Nanobody design against a Paenibacillus serine kinase

The target was a serine kinase from Paenibacillus, possibly a single domain of it.

Target sequence: MVNHKVTVLNQMGLHTRPVKEIVKTAGGFRSEILIKRETKTANAKSFVSTIALGAARGTELLLTAEGEDEEQALREIVELFENKFGED

Starting nanobody, numbered sequentially along the chain: EVQLVESGGGLVQAGGSLRLFCAASGFTSSAGYMAWLRQAPGKRREWVALILYTGDTDYADSVKDRFTISRDNAKNTVSLQMNSLKPEDTAIYFCAREDGEYFLLWGQGTQVTVSS

Predicted complex (target, then binder):
């Protein structure tokens, strides 16, 4: 298992488009990938659970990945956050 | 019990077309998305197309304008029309659907082989 803290940097936060990018990226990996906001946990491969986080700009999240490809999975999801999902 | 069954794969010549089908059963929620992913030998699985319950779609750049995802909510099916196929489209294609809250579920896949 690996983990990494990220912050939502894009102005509109985790709305439909960034969440589509997250599930597309996460769906290509075999690892379980979770996104934690305080006490809420989302499965990064689930659009419904990820959009329900309600993560606005400035929200801190903990990413975790566990599986065969956990390190690359975590890196690619982190890069989405760092690149603001191609927004702004 | 939740089940996904893919069909429609086969051998086709470059430039040809195929239509894949996925029948889904046992789901308790209509929310979320249905999708197609693919995996070529020696490569990791990649997403190809998805469609939200609202009808909103998205495609990998490599297949944009050649592939079309469609869903039939009454029949609980999703399909992928694949046109202008290229050898690099050769892969096992998997249907996927989120169960509304926690899991992305897959079928066993259907082989698509595009010969030059």
């Amino acid at each position: 298992m690996v983990n990494h803290k990220v912050t939502v940097l894009n102005q509109m936060g985790l709305h439909t488009r960034p969440v589509k990018e997250i599930v597309k990226t996460a769906g290509g990996f075999r690892s379980e990938i979770l996104i934690k906001r305080e006490t809420k946990t989302a499965n990064a491969k689930s659009f419904v659970s990820t959009i329900a986080l309600g993560a606005a700009r400035g929200t801190e999240l903990l990413l975790t990945a566990e599986g065969e490809d956990e390190e690359q999975a975590l890196r690619e999801i982190v890069e989405l956050f760092e690149n603001k999902f191609g927004e702004d | 019990e939740v089940q996904l069954v893919e069909s429609g794969g086969g051998l086709v010549q470059a430039g040809g077309s195929l239509r894949l089908f996925c029948a889904a059963s046992g789901f308790t929620s209509s929310a979320g998305y249905m999708a197609w992913l693919r995996q070529a030998p020696g490569k990791r699985r990649e997403w190809v197309a998805l469609i939200l319950y609202t009808g909103d779609t998205d495609y990998a750049d490599s297949v944009k304008d050649r592939f079309t995802i469609s869903r039939d909510n009454a029949k609980n099916t999703v399909s992928l029309q694949m046109n202008s196929l290229k050898p690099e489209d050769t892969a096992i294609y998997f249907c996927a659907r989120e169960d509304g809250e926690y899991f992305l579920l897959w079928g066993q896949g259907t082989q698509v082989t595009v010969s030059s």

Every structure and effect reported here rests on a model's prediction of the interface, not on measurement.

1. The Tyr33→Phe/Leu52→Phe mutant scored below the starting nanobody, which remained the template, the design on which new replacements were made. In the template, Tyr33 of CDR1 lay against the target's Val23 and Phe47 and hydrogen-bonded to the backbone of its Lys45, while Leu52 of CDR2 also met Phe47. The mutant could not be placed reliably. Removing the tyrosine hydroxyl may have cost that bond, although the larger residue at 52 could also have contributed.

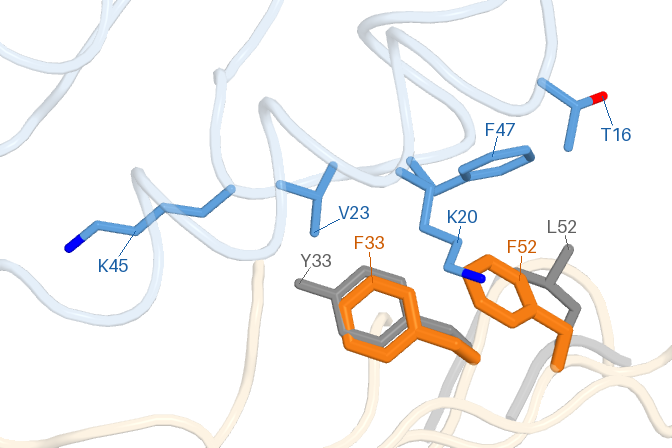
Tyr33→Phe/Leu52→Phe near the target's Val23, Lys45 and Phe47, with old side chains gray, new ones orange and target residues blue. Throughout, dashed lines are the polar contacts of just the one model drawn; some don't hold up in repeat predictions, and the text doesn't count them.

2. Gly32→Arg/Glu101→Ala/Leu104→Asp was predicted to bind far worse than the template. Gly32 of CDR1 had grazed the target's Val48. In CDR3, Glu101 had bonded through its backbone to the target's Ser46, and Leu104 had rested on Lys45. Aspartate might have paired with that lysine, but it offered less nonpolar surface than leucine. No dependable pose emerged to distinguish the three effects.

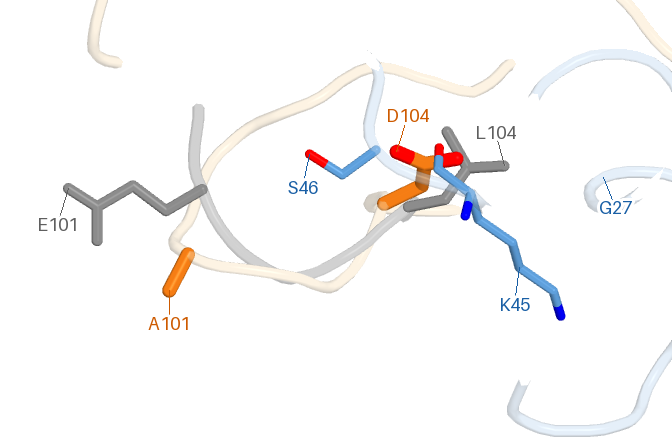
Glu101→Ala and Leu104→Asp beside the target's Lys45 and Ser46, overlaid on the template's pose.

3. With Asp58→Leu/Gly100→Ser/Leu104→Lys, the nanobody underperformed the template in silico. Asp58 of CDR2 had formed a salt bridge with the target's Lys24, despite lying near the like-charged Glu21, whereas Gly100 of CDR3 had no lasting contact. The mutant's position was uncertain, but two electrostatic costs were plausible: leucine could not keep the salt bridge, and Lys104 put a positive charge where the template met the target's Lys45.

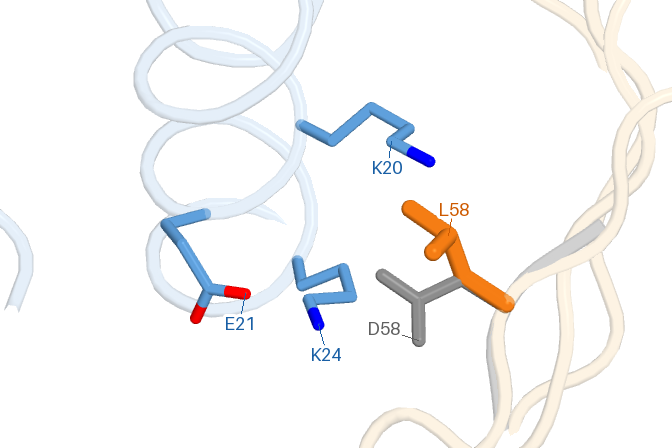
Asp58→Leu near the target's Lys20, Glu21 and Lys24, overlaid on the template's pose.

4. Leu52→Ser/Tyr102→Leu came out far behind the template in the prediction, with no settled binding mode. Serine was probably too small and polar to cover the target's Phe47 as Leu52 had. Tyr102 of CDR3 had bonded to the target's strand residue Asn43 through its backbone, which leucine could in principle still do, so any cost there more likely came from losing the ring.

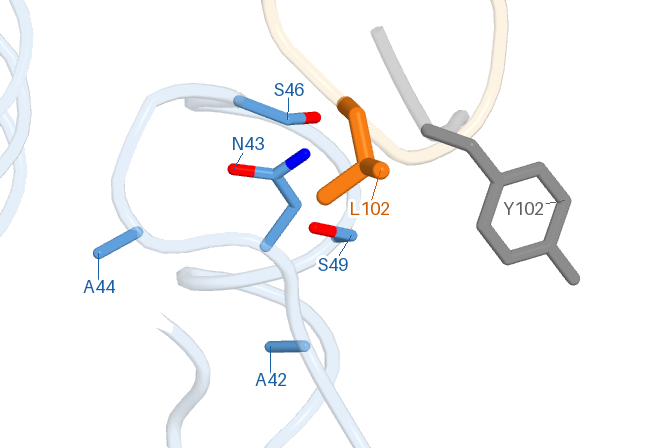
Tyr102→Leu near the target's Asn43, Ser46 and Ser49, overlaid on the template's pose.

5. The pair Tyr33→Thr/Tyr102→His also scored far below the template. Threonine kept a hydroxyl but was presumably too short to reproduce Tyr33's packing on the target's Val23 and Phe47 or its bond to Lys45. Histidine put a smaller, more polar ring near the target's Asn43. The model found no convincing pose, and either replacement could have been responsible.

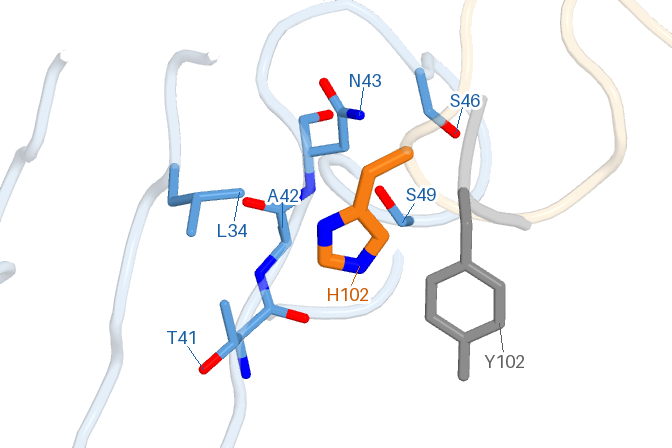
Tyr102→His near the target's Asn43, Ser46 and Ser49, overlaid on the template's pose.

6. The single replacement Glu98→Ile, in CDR3, was predicted to bind worse than the template. Glu98 had packed against the target's Ser46 and Phe47, hydrogen-bonding to Ser46 and to the backbone of Phe47 and Val48. These last two residues begin a helix, where exposed backbone NH groups suit a carboxylate. Isoleucine's side chain cannot accept hydrogen bonds, which probably explained why the mutant lacked a reliable pose.

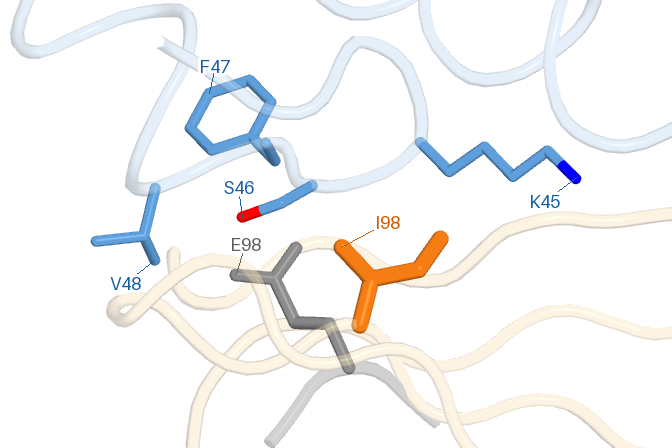
Glu98→Ile beside the target's Ser46, Phe47 and Val48, overlaid on the template's pose.

7. Gly32→Leu/Tyr102→Arg/Leu104→His underperformed the template in silico and could not be positioned with confidence. It added bulk where glycine had skimmed the target's Val48, exchanged an aromatic ring for a positive charge near Asn43, and replaced the leucine lying on Lys45. Arginine may have been unwelcome so near that lysine, but its effect was not isolated.

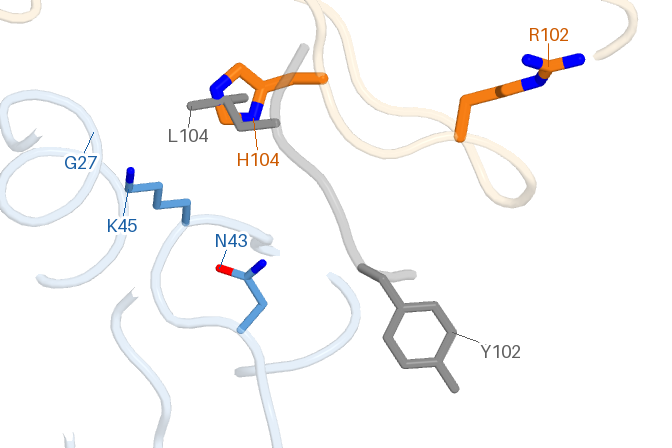
Leu104→His and Tyr102→Arg with the target's Gly27, Asn43 and Lys45.

8. Phe103→Gln, in CDR3, outperformed the template in silico and became the new template. Both side chains made only a glancing contact with the target's Asn43, so this contact did not explain the gain. A polar amide may have suited the edge of the interface better than a phenyl ring, or it may have altered how the loop sat.

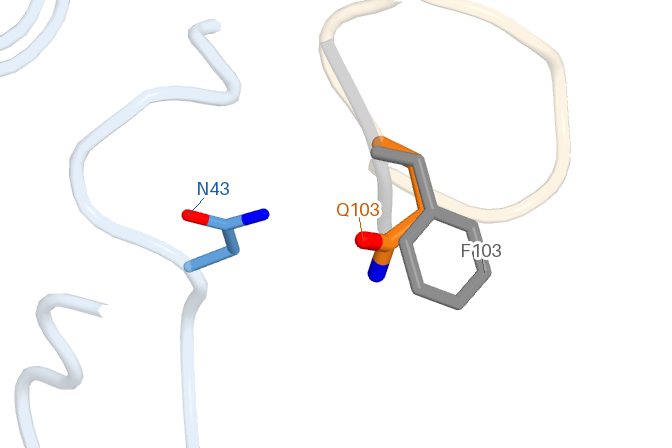
Phe103→Gln beside the target's Asn43.

9. Glu98→Asn scored far below the new template, in which Glu98 kept its hydrogen bonds and packed on the target's Ser46, Phe47 and Val48. Asparagine can form hydrogen bonds, but it is neutral and one carbon shorter, and the mutant had no trustworthy pose. Together with the isoleucine result, this suggested that the site needed glutamate's reach, its charge, or both.

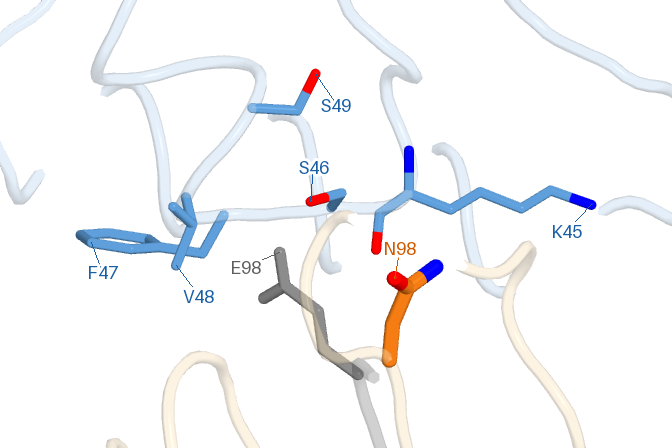
Glu98→Asn with the target's Ser46, Phe47, Val48 and Ser49.

10. The Tyr33→Asn mutant came out behind the template in the prediction. It bound in a different modelled pose, with Asn33 against the target's Val48. The tyrosine's contacts with Val23, Phe47 and the Lys45 backbone were gone. Because this replacement was made alone, it implied that the long aromatic side chain helped hold the nanobody in its original orientation.

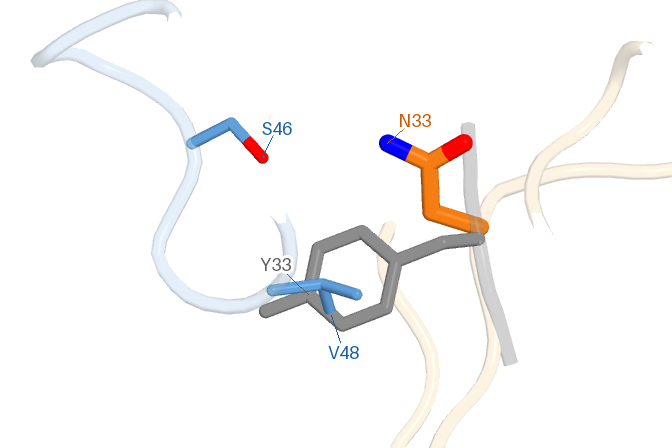
Tyr33→Asn near the target's Ser46 and Val48, with the template overlaid on the new pose.

11. Tyr53→Ser/Tyr102→Phe was predicted to bind better than the template and took its place. Position 53 in CDR2 had no persistent target contact with either residue. Phe102 did what Tyr102 had done in the preceding template, packing on the target's Val48 and Ser49 and bonding through its backbone to Asn43. The hydroxyl thus appeared dispensable, but the unchanged contacts did not reveal which replacement helped.

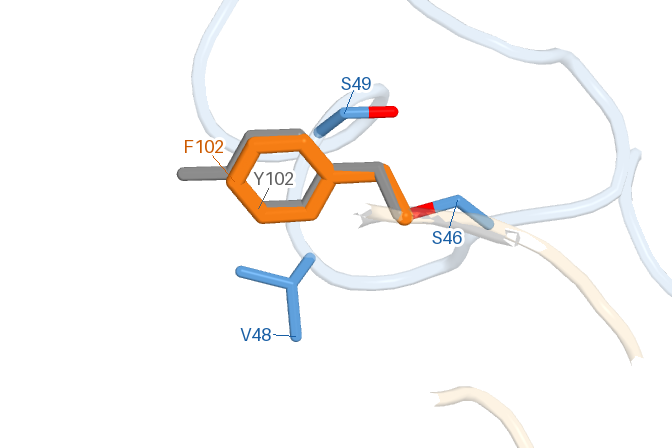
Tyr102→Phe with the target's Ser46, Val48 and Ser49.

12. Asp56→Ile/Glu98→Phe underperformed this template in silico by a wide margin, and no stable placement was found. Asp56 of CDR2 had formed a salt bridge with Lys20 on a target helix, and Glu98 had supplied the hydrogen bonds at Ser46 to Val48. Neither hydrophobic side chain could take over these polar roles. The earlier single mutants suggested that losing Glu98 might alone have been enough.

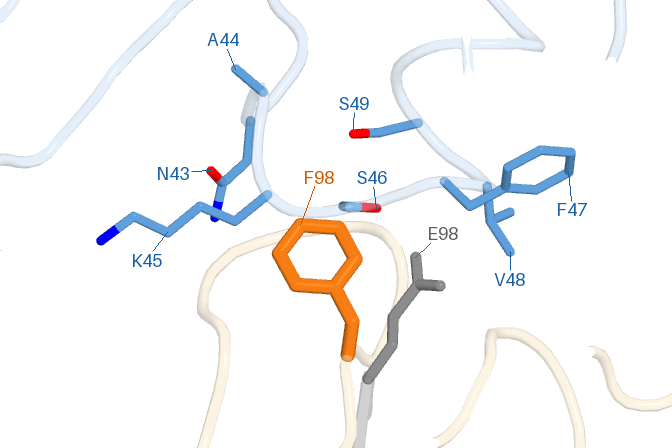
Glu98→Phe beside the target's Ser46, Phe47 and Val48, overlaid on the template's pose.

13. For Leu52→Tyr/Glu98→Asp, predicted binding was far worse than for the template. Leu52 had by now been nestled against both Lys20 and Phe47 of the target, where tyrosine may have been too bulky. Aspartate kept the charge at 98 but shortened the side chain, perhaps leaving the target's backbone out of reach. With two replacements and no clear pose, a length requirement remained an inference.

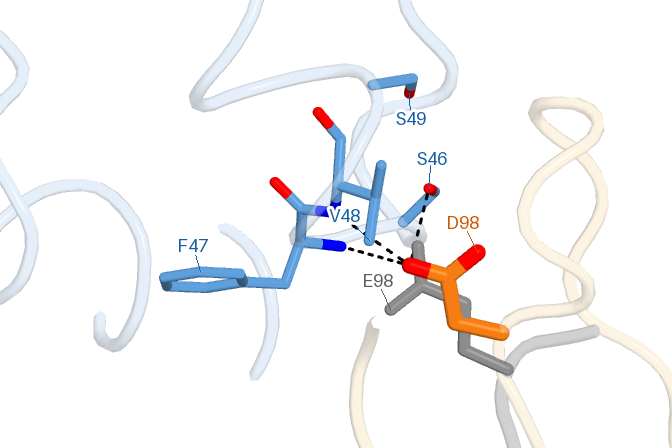
Glu98→Asp with the target's Ser46, Phe47, Val48 and Ser49.

14. The CDR2 mutant Leu52→Pro/Thr57→Asp scored far below the template, and its orientation was unresolved. Proline restricts the backbone and lacks leucine's reach, so it may have disturbed both the loop and the packing on the target's Lys20 and Phe47. Thr57 had only brushed Lys20. Any attraction between the new aspartate and that lysine did not rescue the combination.

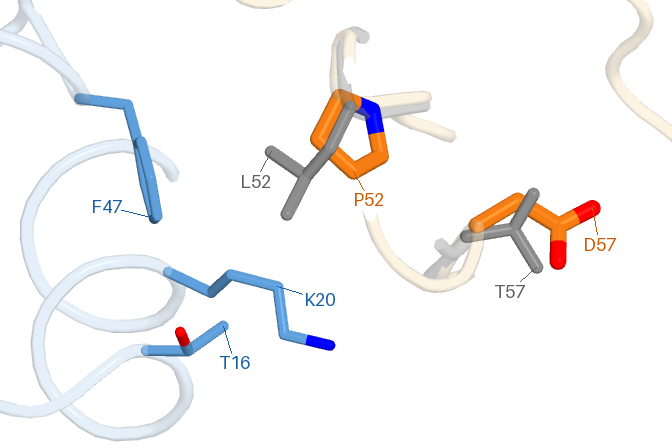
Leu52→Pro/Thr57→Asp near the target's Thr16, Lys20 and Phe47, overlaid on the template's pose.

15. Ala31→Ser/Leu52→Phe/Thr57→Asn came out behind the template in the prediction. Phe52 still packed on the target's Lys20 and Phe47, and Asn57 kept a faint contact with Lys20. However, Ser31 in CDR1 lost alanine's light touch on the target's Val48, and the binder's unchanged Asp58 no longer packed on Lys24. The larger ring may have nudged CDR2, although no single replacement could be blamed.

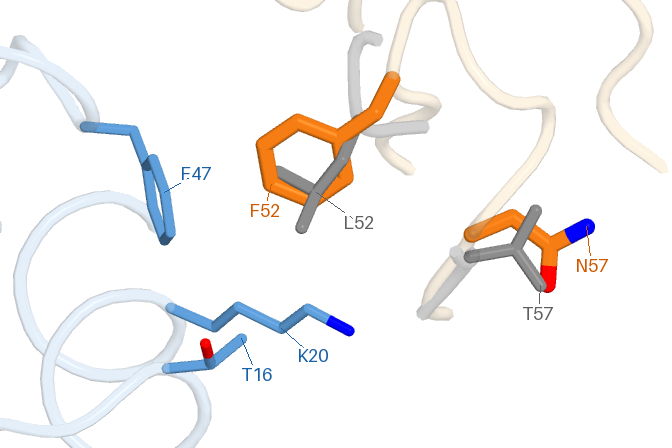
Leu52→Phe and Thr57→Asn with the target's Thr16, Lys20 and Phe47.

16. Glu98→His/Phe102→His was predicted to bind much worse than the template and gave no credible pose. Histidine lacked the carboxylate with which Glu98 had engaged the target's Ser46 and the adjoining helix backbone. At 102 it offered a more polar ring than the phenylalanine covering the target's Val48 and Ser49. Both changes weakened the apparent chemical match to the same short stretch of target.

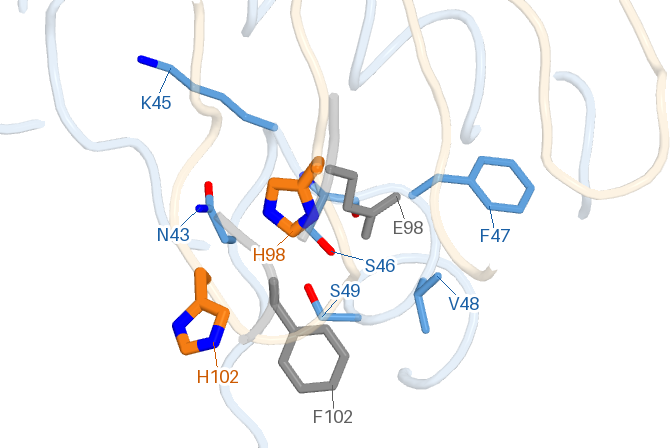
Glu98→His/Phe102→His near the target's Asn43 and Ser46 to Ser49, overlaid on the template's pose.

17. Tyr33→Asn, now made on the template carrying Ser53 and Phe102, scored far below that template. The pose shifted again, and Asn33 hydrogen-bonded to the target's Ser46 while packing on Val48. These contacts evidently did not make up for the tyrosine's hold on Val23, Phe47 and Lys45. A new hydrogen bond was thus no guarantee of a better predicted interface.

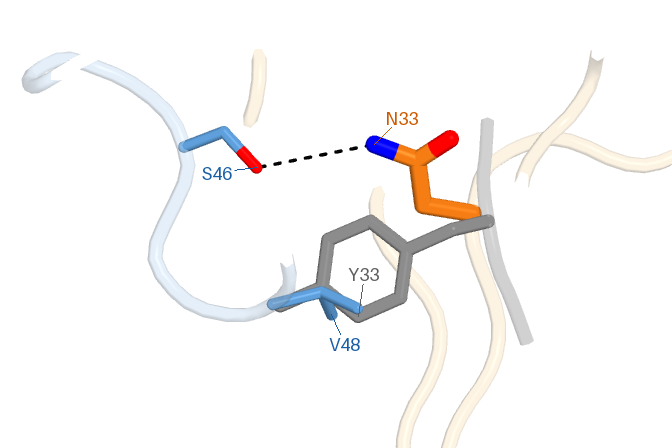
Tyr33→Asn with the target's Ser46 and Val48, with the template overlaid on the new pose.

18. The Ala31→Ile/Met34→Trp/Gly100→Asp mutant came out ahead in the prediction and became the template. Ile31, like alanine, only grazed the target's Val48. Neither position 34 in CDR1 nor position 100 in CDR3 had a steady target contact before or after. Direct contacts therefore offered no explanation, although the replacements may have helped indirectly by shaping the loops.

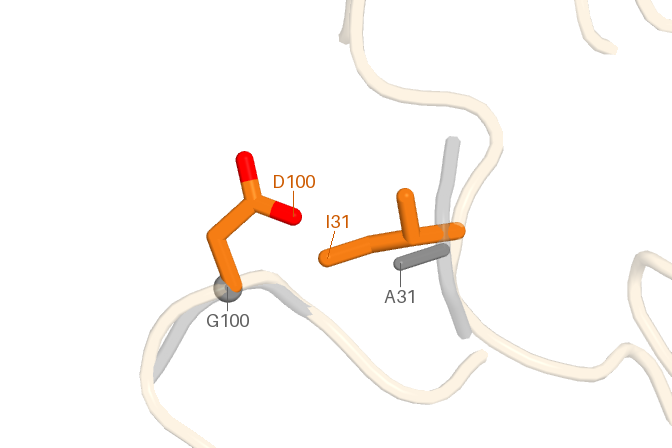
Ala31→Ile and Gly100→Asp, with no target residue close enough to be drawn.

19. Ile31→Leu/Trp34→Phe/Glu101→Asp underperformed the new template in silico by a large margin. In that template, Ile31 had only skimmed the target's Val48, and Trp34 and Glu101 had no steady target contact. All three replacements were conservative, yet the mutant could not be placed reliably. The contacts did not account for the loss, which may have reflected altered support for CDR1 or CDR3.

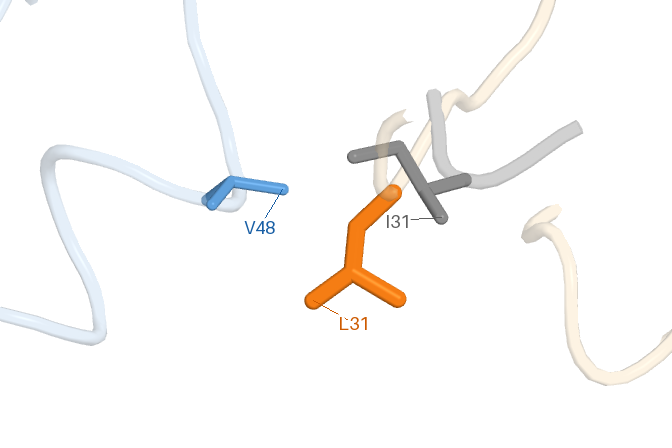
Ile31→Leu near the target's Val48, overlaid on the template's pose.

The best design was mutant 18, which carried Ala31→Ile/Met34→Trp/Tyr53→Ser/Gly100→Asp/Tyr102→Phe/Phe103→Gln. It scored far above the starting nanobody, and its interface was predicted with moderate confidence.

Final sequence: EVQLVESGGGLVQAGGSLRLFCAASGFTSSIGYWAWLRQAPGKRREWVALILSTGDTDYADSVKDRFTISRDNAKNTVSLQMNSLKPEDTAIYFCAREDDEFQLLWGQGTQVTVSS

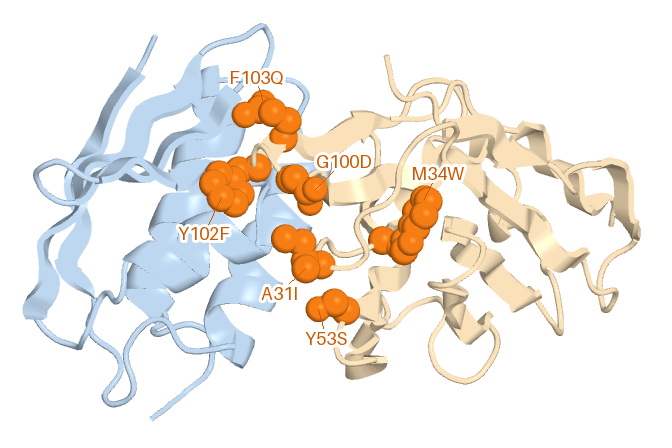
The final complex, with the target pale blue, the binder pale orange and side chains that differ from the start shown as orange spheres.

The predictions favored a binder that engaged the target's Lys45 to Ser49 segment with two particular side chains. Glutamate at 98 bonded to Ser46 and the backbone of Phe47 and Val48, and tyrosine at 33 covered Val23 and Phe47 while bonding to the Lys45 backbone. These had the strongest support, since single replacements at either position were predicted to bind worse. Around them, the favored design placed the nonpolar ring of Phe102 on the target's Val48 and Ser49, Leu104 on Lys45, and Leu52 on Lys20 and Phe47, although these positions were tested only in combinations.

The target's Lys20 and Lys24 were matched by the binder's acidic Asp56 and Asp58, with its Trp47 and Leu50 also packing on Lys24. In the framework, Arg44 paired with the target's Glu76 and lay on Phe29, and Trp106 rested on Gly27. These framework contacts were never varied. Two like-charge pairs remained, the binder's Asp58 near the target's Glu21 and the binder's Arg45 near the target's Arg30.

The predictions argued against shortening or neutralizing Glu98 and against replacing Tyr33. More tentatively, they disfavored hydrophobic residues at 56 and 58, polar or charged ones at 102 and 104, larger ones at 32, and departures from leucine at 52. The modelled gains came from keeping the central contacts and changing mostly peripheral residues, with a polar glutamine at 103 the only replacement shown to help on its own.